Engineer: The target is a DUF2087 domain-containing protein from Gemella, or possibly one domain of it: MEEIKVKYFKEGKLMTIPKKEKNKISVLQLVLQMLKEKSLEFTEKELNEAIKEIYPDYSLIRRYLVDYKFLERDNYGKMYKIVGEKDE

The starting antibody Fv is: VH: QVQLVQSGAEVKKPGSSVKVSCKASGGFSASDLIHWVRQAPGQGLEWMGIIQPHIGRTYYNQRFKGRVTITADESTSTAYMELSSLRSEDTAVYYCAREKLGESPLGALDVWGQGTLVTVSS VL: DIVMTQTPLSLSVTPGQPASISCRSSQSLVYNDGKNLLHWYLQKPGQSPQLLIYEASNRASGVPDRFSGSGSGTDFTLKISRVEAEDVGVYYCMQGLRMPYTFGQGTKLEIK

Computed backbone of the complex, before any changes:
Amino acid sequence: MEEIKVKYFKEGKLMTIPKKEKNKISVLQLVLQMLKEKSLEFTEKELNEAIKEIYPDYSLIRRYLVDYKFLERDNYGKMYKIVGEKDE
Amino acid sequence: QVQLVQSGAEVKKPGSSVKVSCKASGGFSASDLIHWVRQAPGQGLEWMGIIQPHIGRTYYNQRFKGRVTITADESTSTAYMELSSLRSEDTAVYYCAREKLGESPLGALDVWGQGTLVTVSS
Amino acid sequence: DIVMTQTPLSLSVTPGQPASISCRSSQSLVYNDGKNLLHWYLQKPGQSPQLLIYEASNRASGVPDRFSGSGSGTDFTLKISRVEAEDVGVYYCMQGLRMPYTFGQGTKLEIK
Repeated sequence: MEEIKVKYFKEGKLMTIPKKEKNKISVLQLVLQMLKEKSLEFTEKELNEAIKEIYPDYSLIRRYLVDYKFLERDNYGKMYKIVGEKDE
Repeated sequence: QVQLVQSGAEVKKPGSSVKVSCKASGGFSASDLIHWVRQAPGQGLEWMGIIQPHIGRTYYNQRFKGRVTITADESTSTAYMELSSLRSEDTAVYYCAREKLGESPLGALDVWGQGTLVTVSS
Repeated sequence: DIVMTQTPLSLSVTPGQPASISCRSSQSLVYNDGKNLLHWYLQKPGQSPQLLIYEASNRASGVPDRFSGSGSGTDFTLKISRVEAEDVGVYYCMQGLRMPYTFGQGTKLEIK
């Protein structure tokens, strides 16, 4: 994690999304940790704003976080929740 | 091509534990999510939980949370499911299955192990 | 939890005739990109389940084109245009949208 942070982040901002799956997953995990500092649940607007502080293309990062099952979108499309967080 | 190979059948007494293994031929990729699903005799499929071996995260079906533990060992490319405090209704075939994260088909179990029969008899 | 309901639970079909299986979910299975995360599995006698149809309508690799899936939202259908002896087994729908993943009860297909 520290090597990934040094390589891909500068001053709390993601500089590039890795192409290799292993590194991409590690970057998404770090983004998730940064989001956890704000909340365990987000509206789409809140989530977009939180991601925007990290990376300009917030819709891409949001899609990755859901596709890789770090986040789940609710049945009504209104809320995003961190997967499995209460068990920690 | 990718195969999941499970440990052999087991006969257990009530109150004991069982640990079933699931080895991925060719190893785990970073995007692999290993699921455990069981099937009691003559009944349907019941989802138990997951592990992502690369980062060690787990999620359990609440019906099993107090009794199931899922682990993985990347060095041996093997996932494990341990079910404790066994009862007769835990008699079932236990399957491991793979979901590949981040790409289509999303949420699908595209590779299944051969199944492990666990018989709990008093 | 999303409840999955299959009908019928049992089918007996003359070879060469069509078969149709319905699957309904208690909640919409539409993903944020519009895909329906509804999957069908076939468990042949003595075998593990195998993926048959994914994302409602796409055939998995090696699945004959007599199998087709359709539907969206909460209502889904699996069709076999001409049932063959090798199609015998139990068919399950599953939702892959939200954990815990859940299966329908299964539909047993037999040959008359």

Where does it sit?

Analyst: It straddles target residues Val66 to Phe70. The heavy chain also reaches the target helix bearing Lys22 and the tail around Gly84, while the light chain covers target Arg63 and Glu72 to Asn75. Numbering is sequential along each chain, with no antibody scheme applied. All structures and binding effects here are computed predictions, not measurements.

Engineer: What does light Asn32Leu do?

Analyst: It is predicted to strengthen binding, and this variant becomes the parent for further mutations. In CDR-L1, asparagine rests against target Arg73. Leucine keeps that contact and adds target Val66, so a nonpolar side chain seems to suit the spot, even though light Gln27 and Arg98 lose hydrogen bonds to target Asn75.

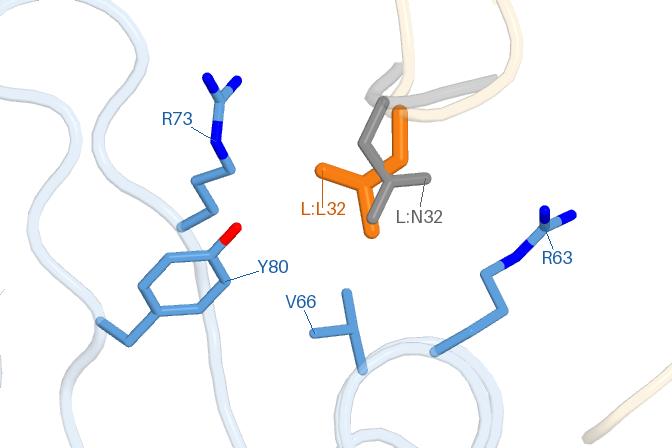
Light Asn32Leu near target Arg63, Val66 and Arg73, with the old side chain gray, the new one orange and target residues blue. Here and below, any dashes link polar atoms that lie close in one sampled model; only those that persist from model to model count as bonds in the text.

Engineer: And heavy Thr58Tyr + Leu106Lys?

Analyst: The pair is predicted to stabilize the complex and is carried forward. In CDR-H2, threonine has no steady partner, whereas tyrosine lies along target Glu85, Lys86 and Asp87, with a backbone hydrogen bond to Glu85 and a further bond to Asp87. In CDR-H3, lysine turns a glancing contact with target Asp67 into a salt bridge. Either mutation could be responsible.

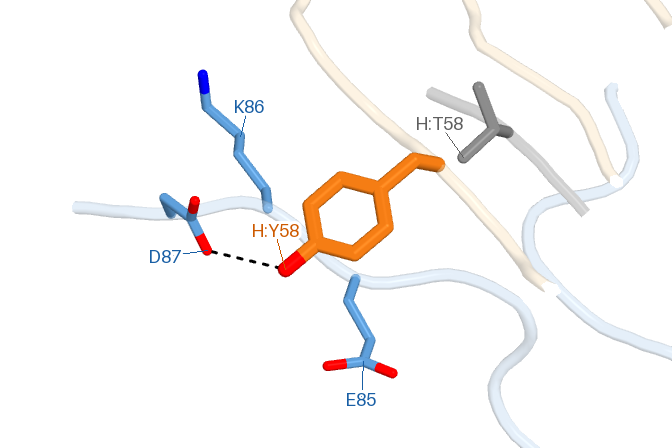
Heavy Thr58Tyr beside target Glu85, Lys86 and Asp87.

Engineer: What about heavy Ser31Gly?

Analyst: Predicted binding is essentially unchanged, so the parent stays. Serine and glycine alike only graze target Glu21 and Ile25, suggesting that this CDR-H1 hydroxyl contributes little.

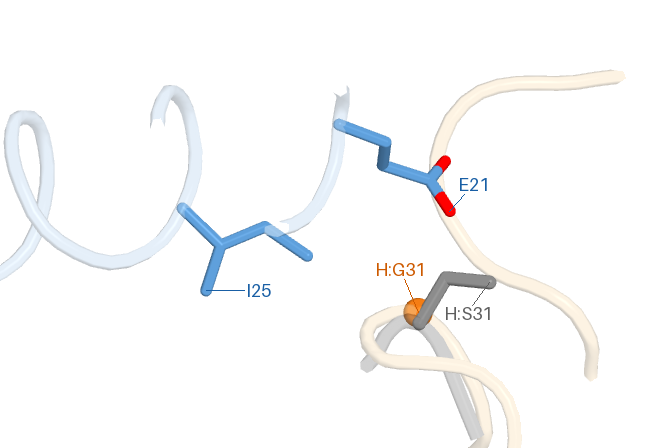
Heavy Ser31Gly with target Glu21 and Ile25.

Engineer: How does heavy Gly56Ser + Tyr58Thr fare?

Analyst: It is predicted to weaken binding and is dropped. Threonine gives up the tyrosine's hold on target Glu85 to Asp87, serine loses glycine's faint touch there, and heavy Ile55 loses its backbone hydrogen bond to target Lys86. Releasing the tail is the likely cost, though the mutations aren't separated.

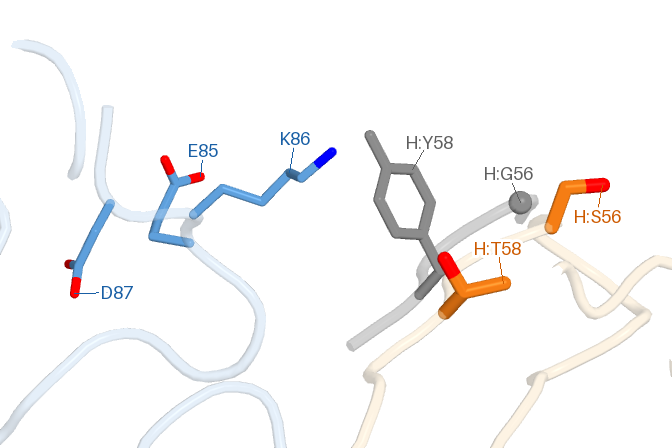
Heavy Gly56Ser + Tyr58Thr near target Glu85, Lys86 and Asp87.

Engineer: Take heavy Ala30Ser + Arg57His + Tyr58Leu.

Analyst: That variant is predicted to destabilize the complex severely, and the parent stands. Heavy Arg57 hydrogen-bonds to the backbone of target Tyr68 and Lys69; the shorter histidine still meets target Phe70 but bonds to the Val83 backbone instead. Leucine retains only a contact with target Glu85, without the tyrosine's hydrogen bonds. Serine gains a bond to the target Lys22 backbone, apparently too little to offset the CDR-H2 losses.

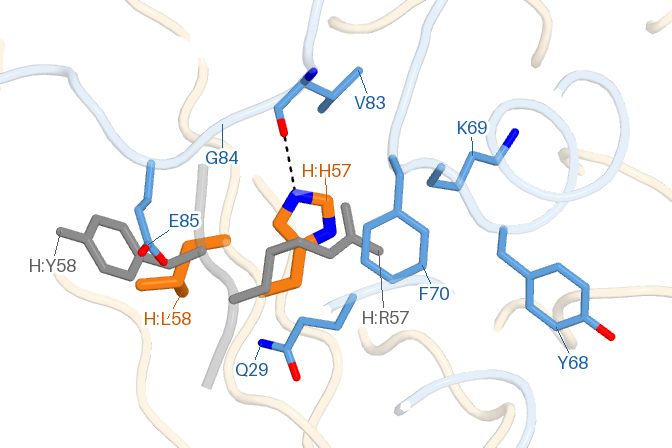
Heavy Arg57His + Tyr58Leu with target Tyr68 to Phe70 and Val83 to Glu85.

Engineer: And heavy Ala30Gly + Arg57Ser?

Analyst: Those are predicted to diminish binding, so neither is kept. Glycine loosens the alanine's contact with target Lys22. Serine loses the arginine's bonds to the target backbone and its contact with Phe70, probably for lack of reach, and heavy Tyr59 comes away from target Val83 and Gly84. A salt bridge appears between heavy Glu74 and target Lys22 without rescuing the variant.

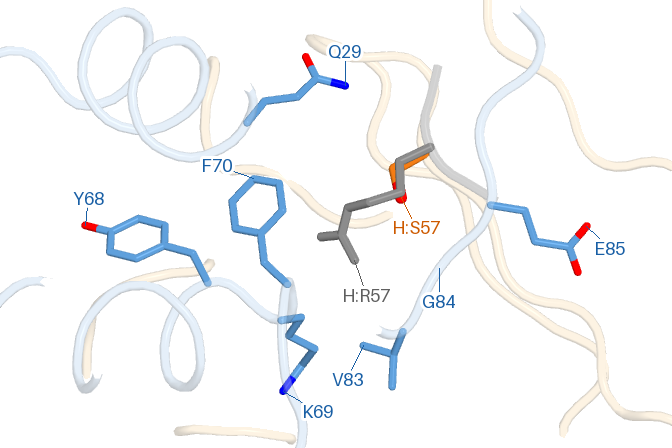
Heavy Arg57Ser among target Tyr68, Lys69, Phe70 and Gly84.

Engineer: What happens with heavy Ser31Gly + heavy His54Phe + light Arg98Leu?

Analyst: Together they are predicted to boost binding, giving a new parent. Phenylalanine keeps the histidine's contact with target Lys22 and adds Ile25, a natural partner for a nonpolar ring. In CDR-L3, leucine gives up the arginine's hydrogen bonds to target Arg73 and Asn75 and lies against Glu72 and Asp74, while light Ser28 and Val30 engage target Asn75. The glycine remains peripheral and was neutral alone, so the other mutations probably supply the gain.

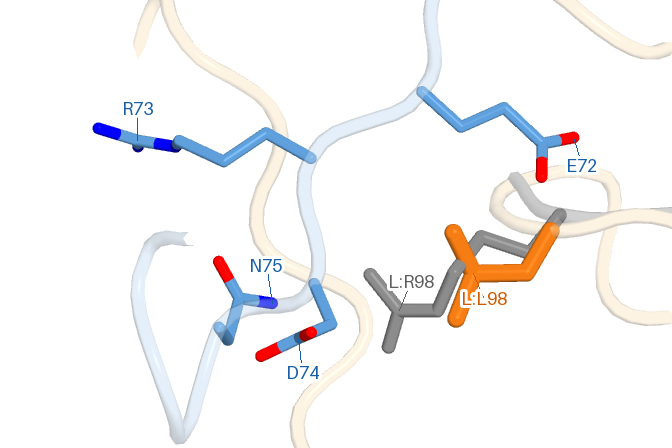
Light Arg98Leu alongside target Glu72 to Asn75.

Engineer: Does heavy Tyr59Phe matter?

Analyst: It leaves predicted binding about level and isn't adopted. Either ring rests on target Gly84, so the hydroxyl looks dispensable at this CDR-H2 position.

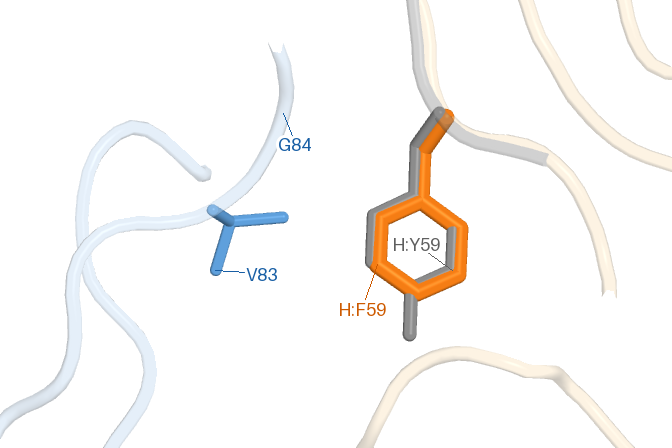
Heavy Tyr59Phe next to target Val83 and Gly84.

Engineer: How about heavy Phe54Pro + heavy Tyr58Thr + light Leu32Met?

Analyst: This combination is predicted to weaken binding and is set aside. Proline loses the ring's contacts with target Lys22 and Ile25. Threonine preserves only the backbone bond to target Glu85, and methionine touches target Val66 but no longer Arg73. Each position makes less contact, so the blame may be shared.

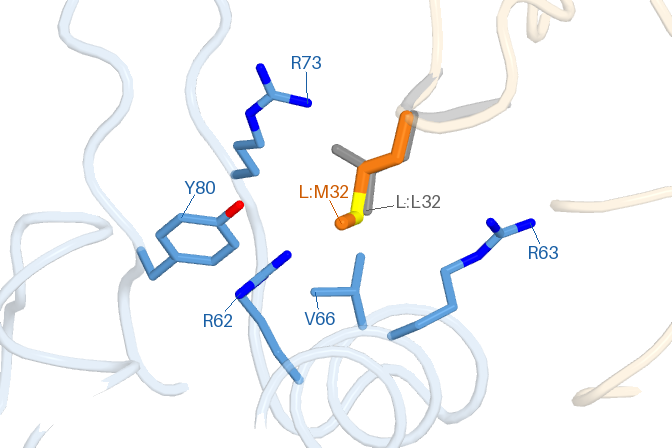
Light Leu32Met with target Arg63, Val66 and Arg73.

Engineer: And heavy Tyr58Thr + heavy Leu101Ile + light Leu98Arg?

Analyst: The parent stays, as these are predicted to destabilize the complex. In CDR-H3, isoleucine meets target Tyr68 and Lys69 just as leucine does. Arginine regains its bond to the target Arg73 backbone and contacts Asn75 in place of Asp74. Threonine lets go of the target's tail, a plausible cause, although it isn't tested alone.

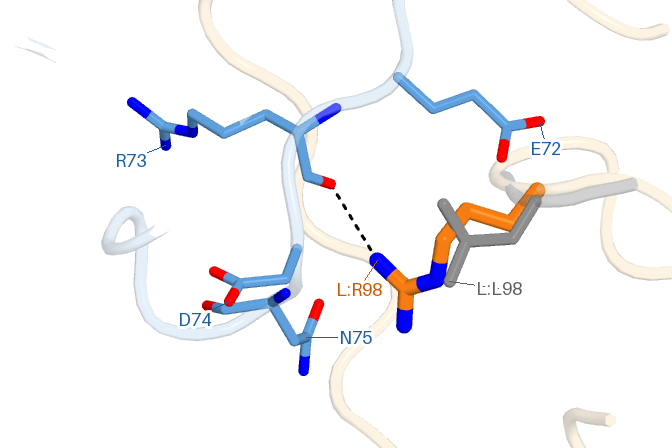
Light Leu98Arg beside target Glu72 to Asn75.

Engineer: What does heavy Glu99Gln do?

Analyst: It is predicted to have little effect on binding and isn't kept. This CDR-H3 glutamate only brushes target Lys69 in the parent, and glutamine has no steady contact. Light Gly96 and Tyr101 lose hydrogen bonds to that lysine, and light Met99 replaces heavy Leu101 against it. The contacts don't explain why those losses cost so little.

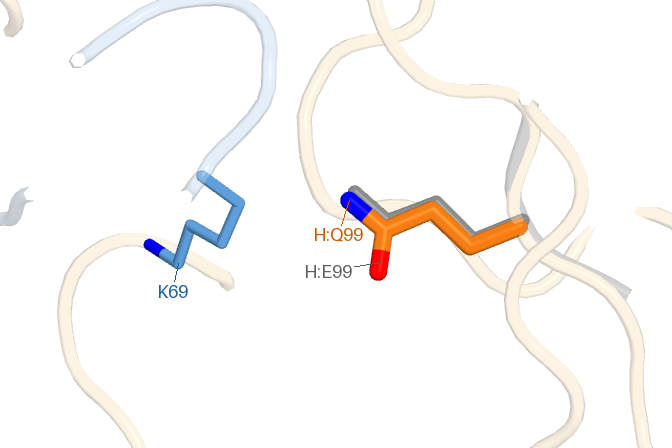
Heavy Glu99Gln near target Lys69.

Engineer: Consider heavy Tyr58Ile + heavy Tyr59His + light Leu97Tyr.

Analyst: It is predicted to diminish binding, so the parent remains. Isoleucine touches only target Asp87, without the tyrosine's hydrogen bonds, and histidine hardly reaches target Gly84. Light Tyr97 trades a backbone bond to target Lys69 for bonds to the Arg73 backbone and Asn75. These apparently fail to make up for the looser tail.

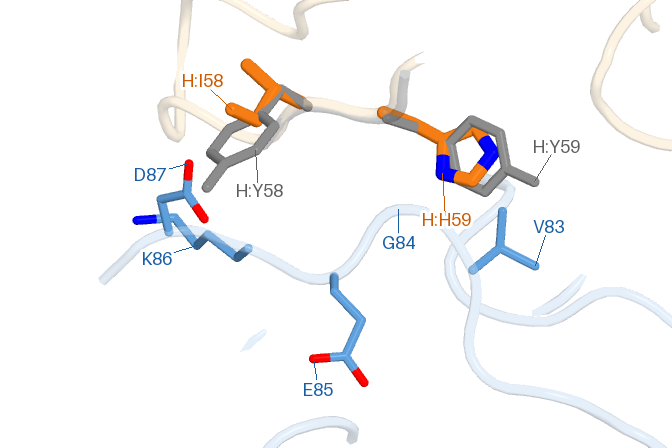
Heavy Tyr58Ile + Tyr59His along target Val83 to Asp87.

Engineer: What of heavy Gly56Gln + heavy Glu99Asp + light Leu98Phe?

Analyst: That set is predicted to weaken binding sharply and is discarded. Glutamine loses glycine's slight contact with the tail, and heavy Tyr58 slips off target Lys86. Aspartate, like glutamate, scarcely meets target Lys69. Phenylalanine spreads across target Glu72 to Asn75, while light Ser28 and Val30 lose Asn75. The bulkier residues may displace neighboring loops, but the contacts don't fully account for so large a drop.

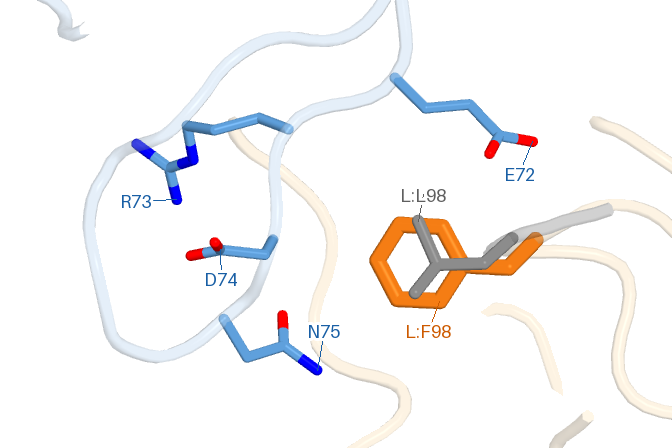
Light Leu98Phe with target Glu72 to Asn75.

Engineer: And light Gln27Asn?

Analyst: Predicted stability hardly moves, and the parent is retained. This CDR-L1 position exchanges a faint touch on target Asp74 and Asn75 for contact with Tyr76, which suggests a tolerant edge of the interface.

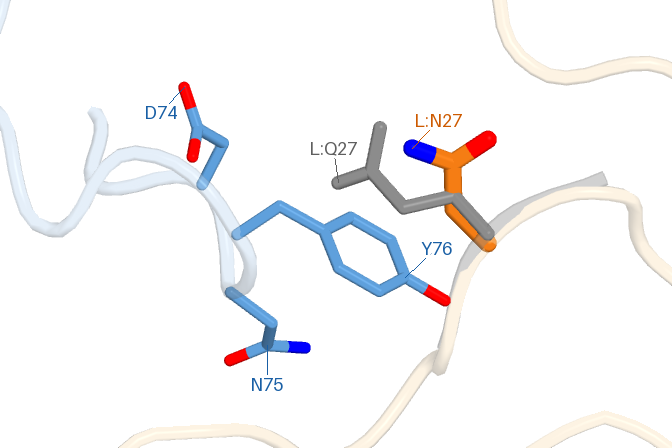
Light Gln27Asn near target Asp74, Asn75 and Tyr76.

Engineer: How does heavy Phe54Tyr + light Leu32Val + light Gly96Asp do?

Analyst: Binding is predicted to stay about the same, so none is carried forward. Tyrosine keeps the ring's contacts and adds hydrogen bonds to target Ser26 and the Lys22 backbone. Valine holds target Val66 and Arg73 and adds Arg63. Aspartate replaces a backbone bond to target Lys69 with a salt bridge, while light Leu97 loses its bond there. The new polar contacts may merely repay the cost of shedding water.

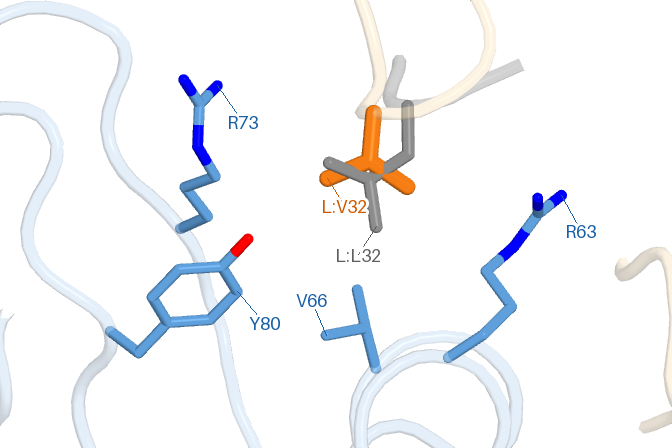
Light Leu32Val among target Arg63, Val66 and Arg73.

Engineer: Which design is best overall?

Analyst: The one with heavy Ser31Gly + His54Phe + Thr58Tyr + Leu106Lys and light Asn32Leu + Arg98Leu. These are predicted to strengthen binding greatly over the start, and the interface is modelled with confidence. Its sequence is: VH: QVQLVQSGAEVKKPGSSVKVSCKASGGFSAGDLIHWVRQAPGQGLEWMGIIQPFIGRYYYNQRFKGRVTITADESTSTAYMELSSLRSEDTAVYYCAREKLGESPKGALDVWGQGTLVTVSS VL: DIVMTQTPLSLSVTPGQPASISCRSSQSLVYLDGKNLLHWYLQKPGQSPQLLIYEASNRASGVPDRFSGSGSGTDFTLKISRVEAEDVGVYYCMQGLLMPYTFGQGTKLEIK

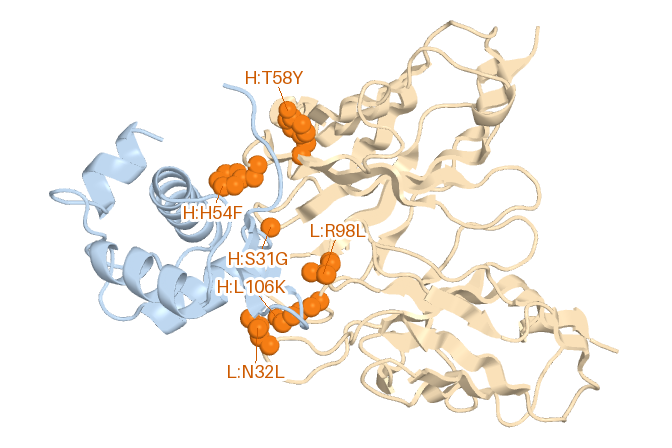
The whole final complex, with the target pale blue, the binder pale orange and side chains that differ from the start as orange spheres.

Engineer: So what does this target want from a binder?

Analyst: The predictions favor a CDR-H2 with heavy Arg57 reaching the backbone of target Tyr68 and Lys69, heavy Tyr58 lying along the tail, and aromatic rings at heavy 54 and 59, where hydroxyls seem optional. On the light chain, they favor an aliphatic residue at 32 against target Val66, the only gain isolated by a single mutation, and probably leucine at 98. Light Tyr31 bonds to target Asp67, while heavy Leu101 and CDR-L3 surround target Lys69. Heavy Lys106 is less certain, since it ends up near the like-charged target Arg63 without its earlier salt bridge.

They disfavor shortening heavy Arg57, replacing heavy Tyr58, and adding bulk at heavy 56 or light 98, though all of that evidence comes from combined mutations. Extra polar contacts alone are no assurance of stronger predicted binding.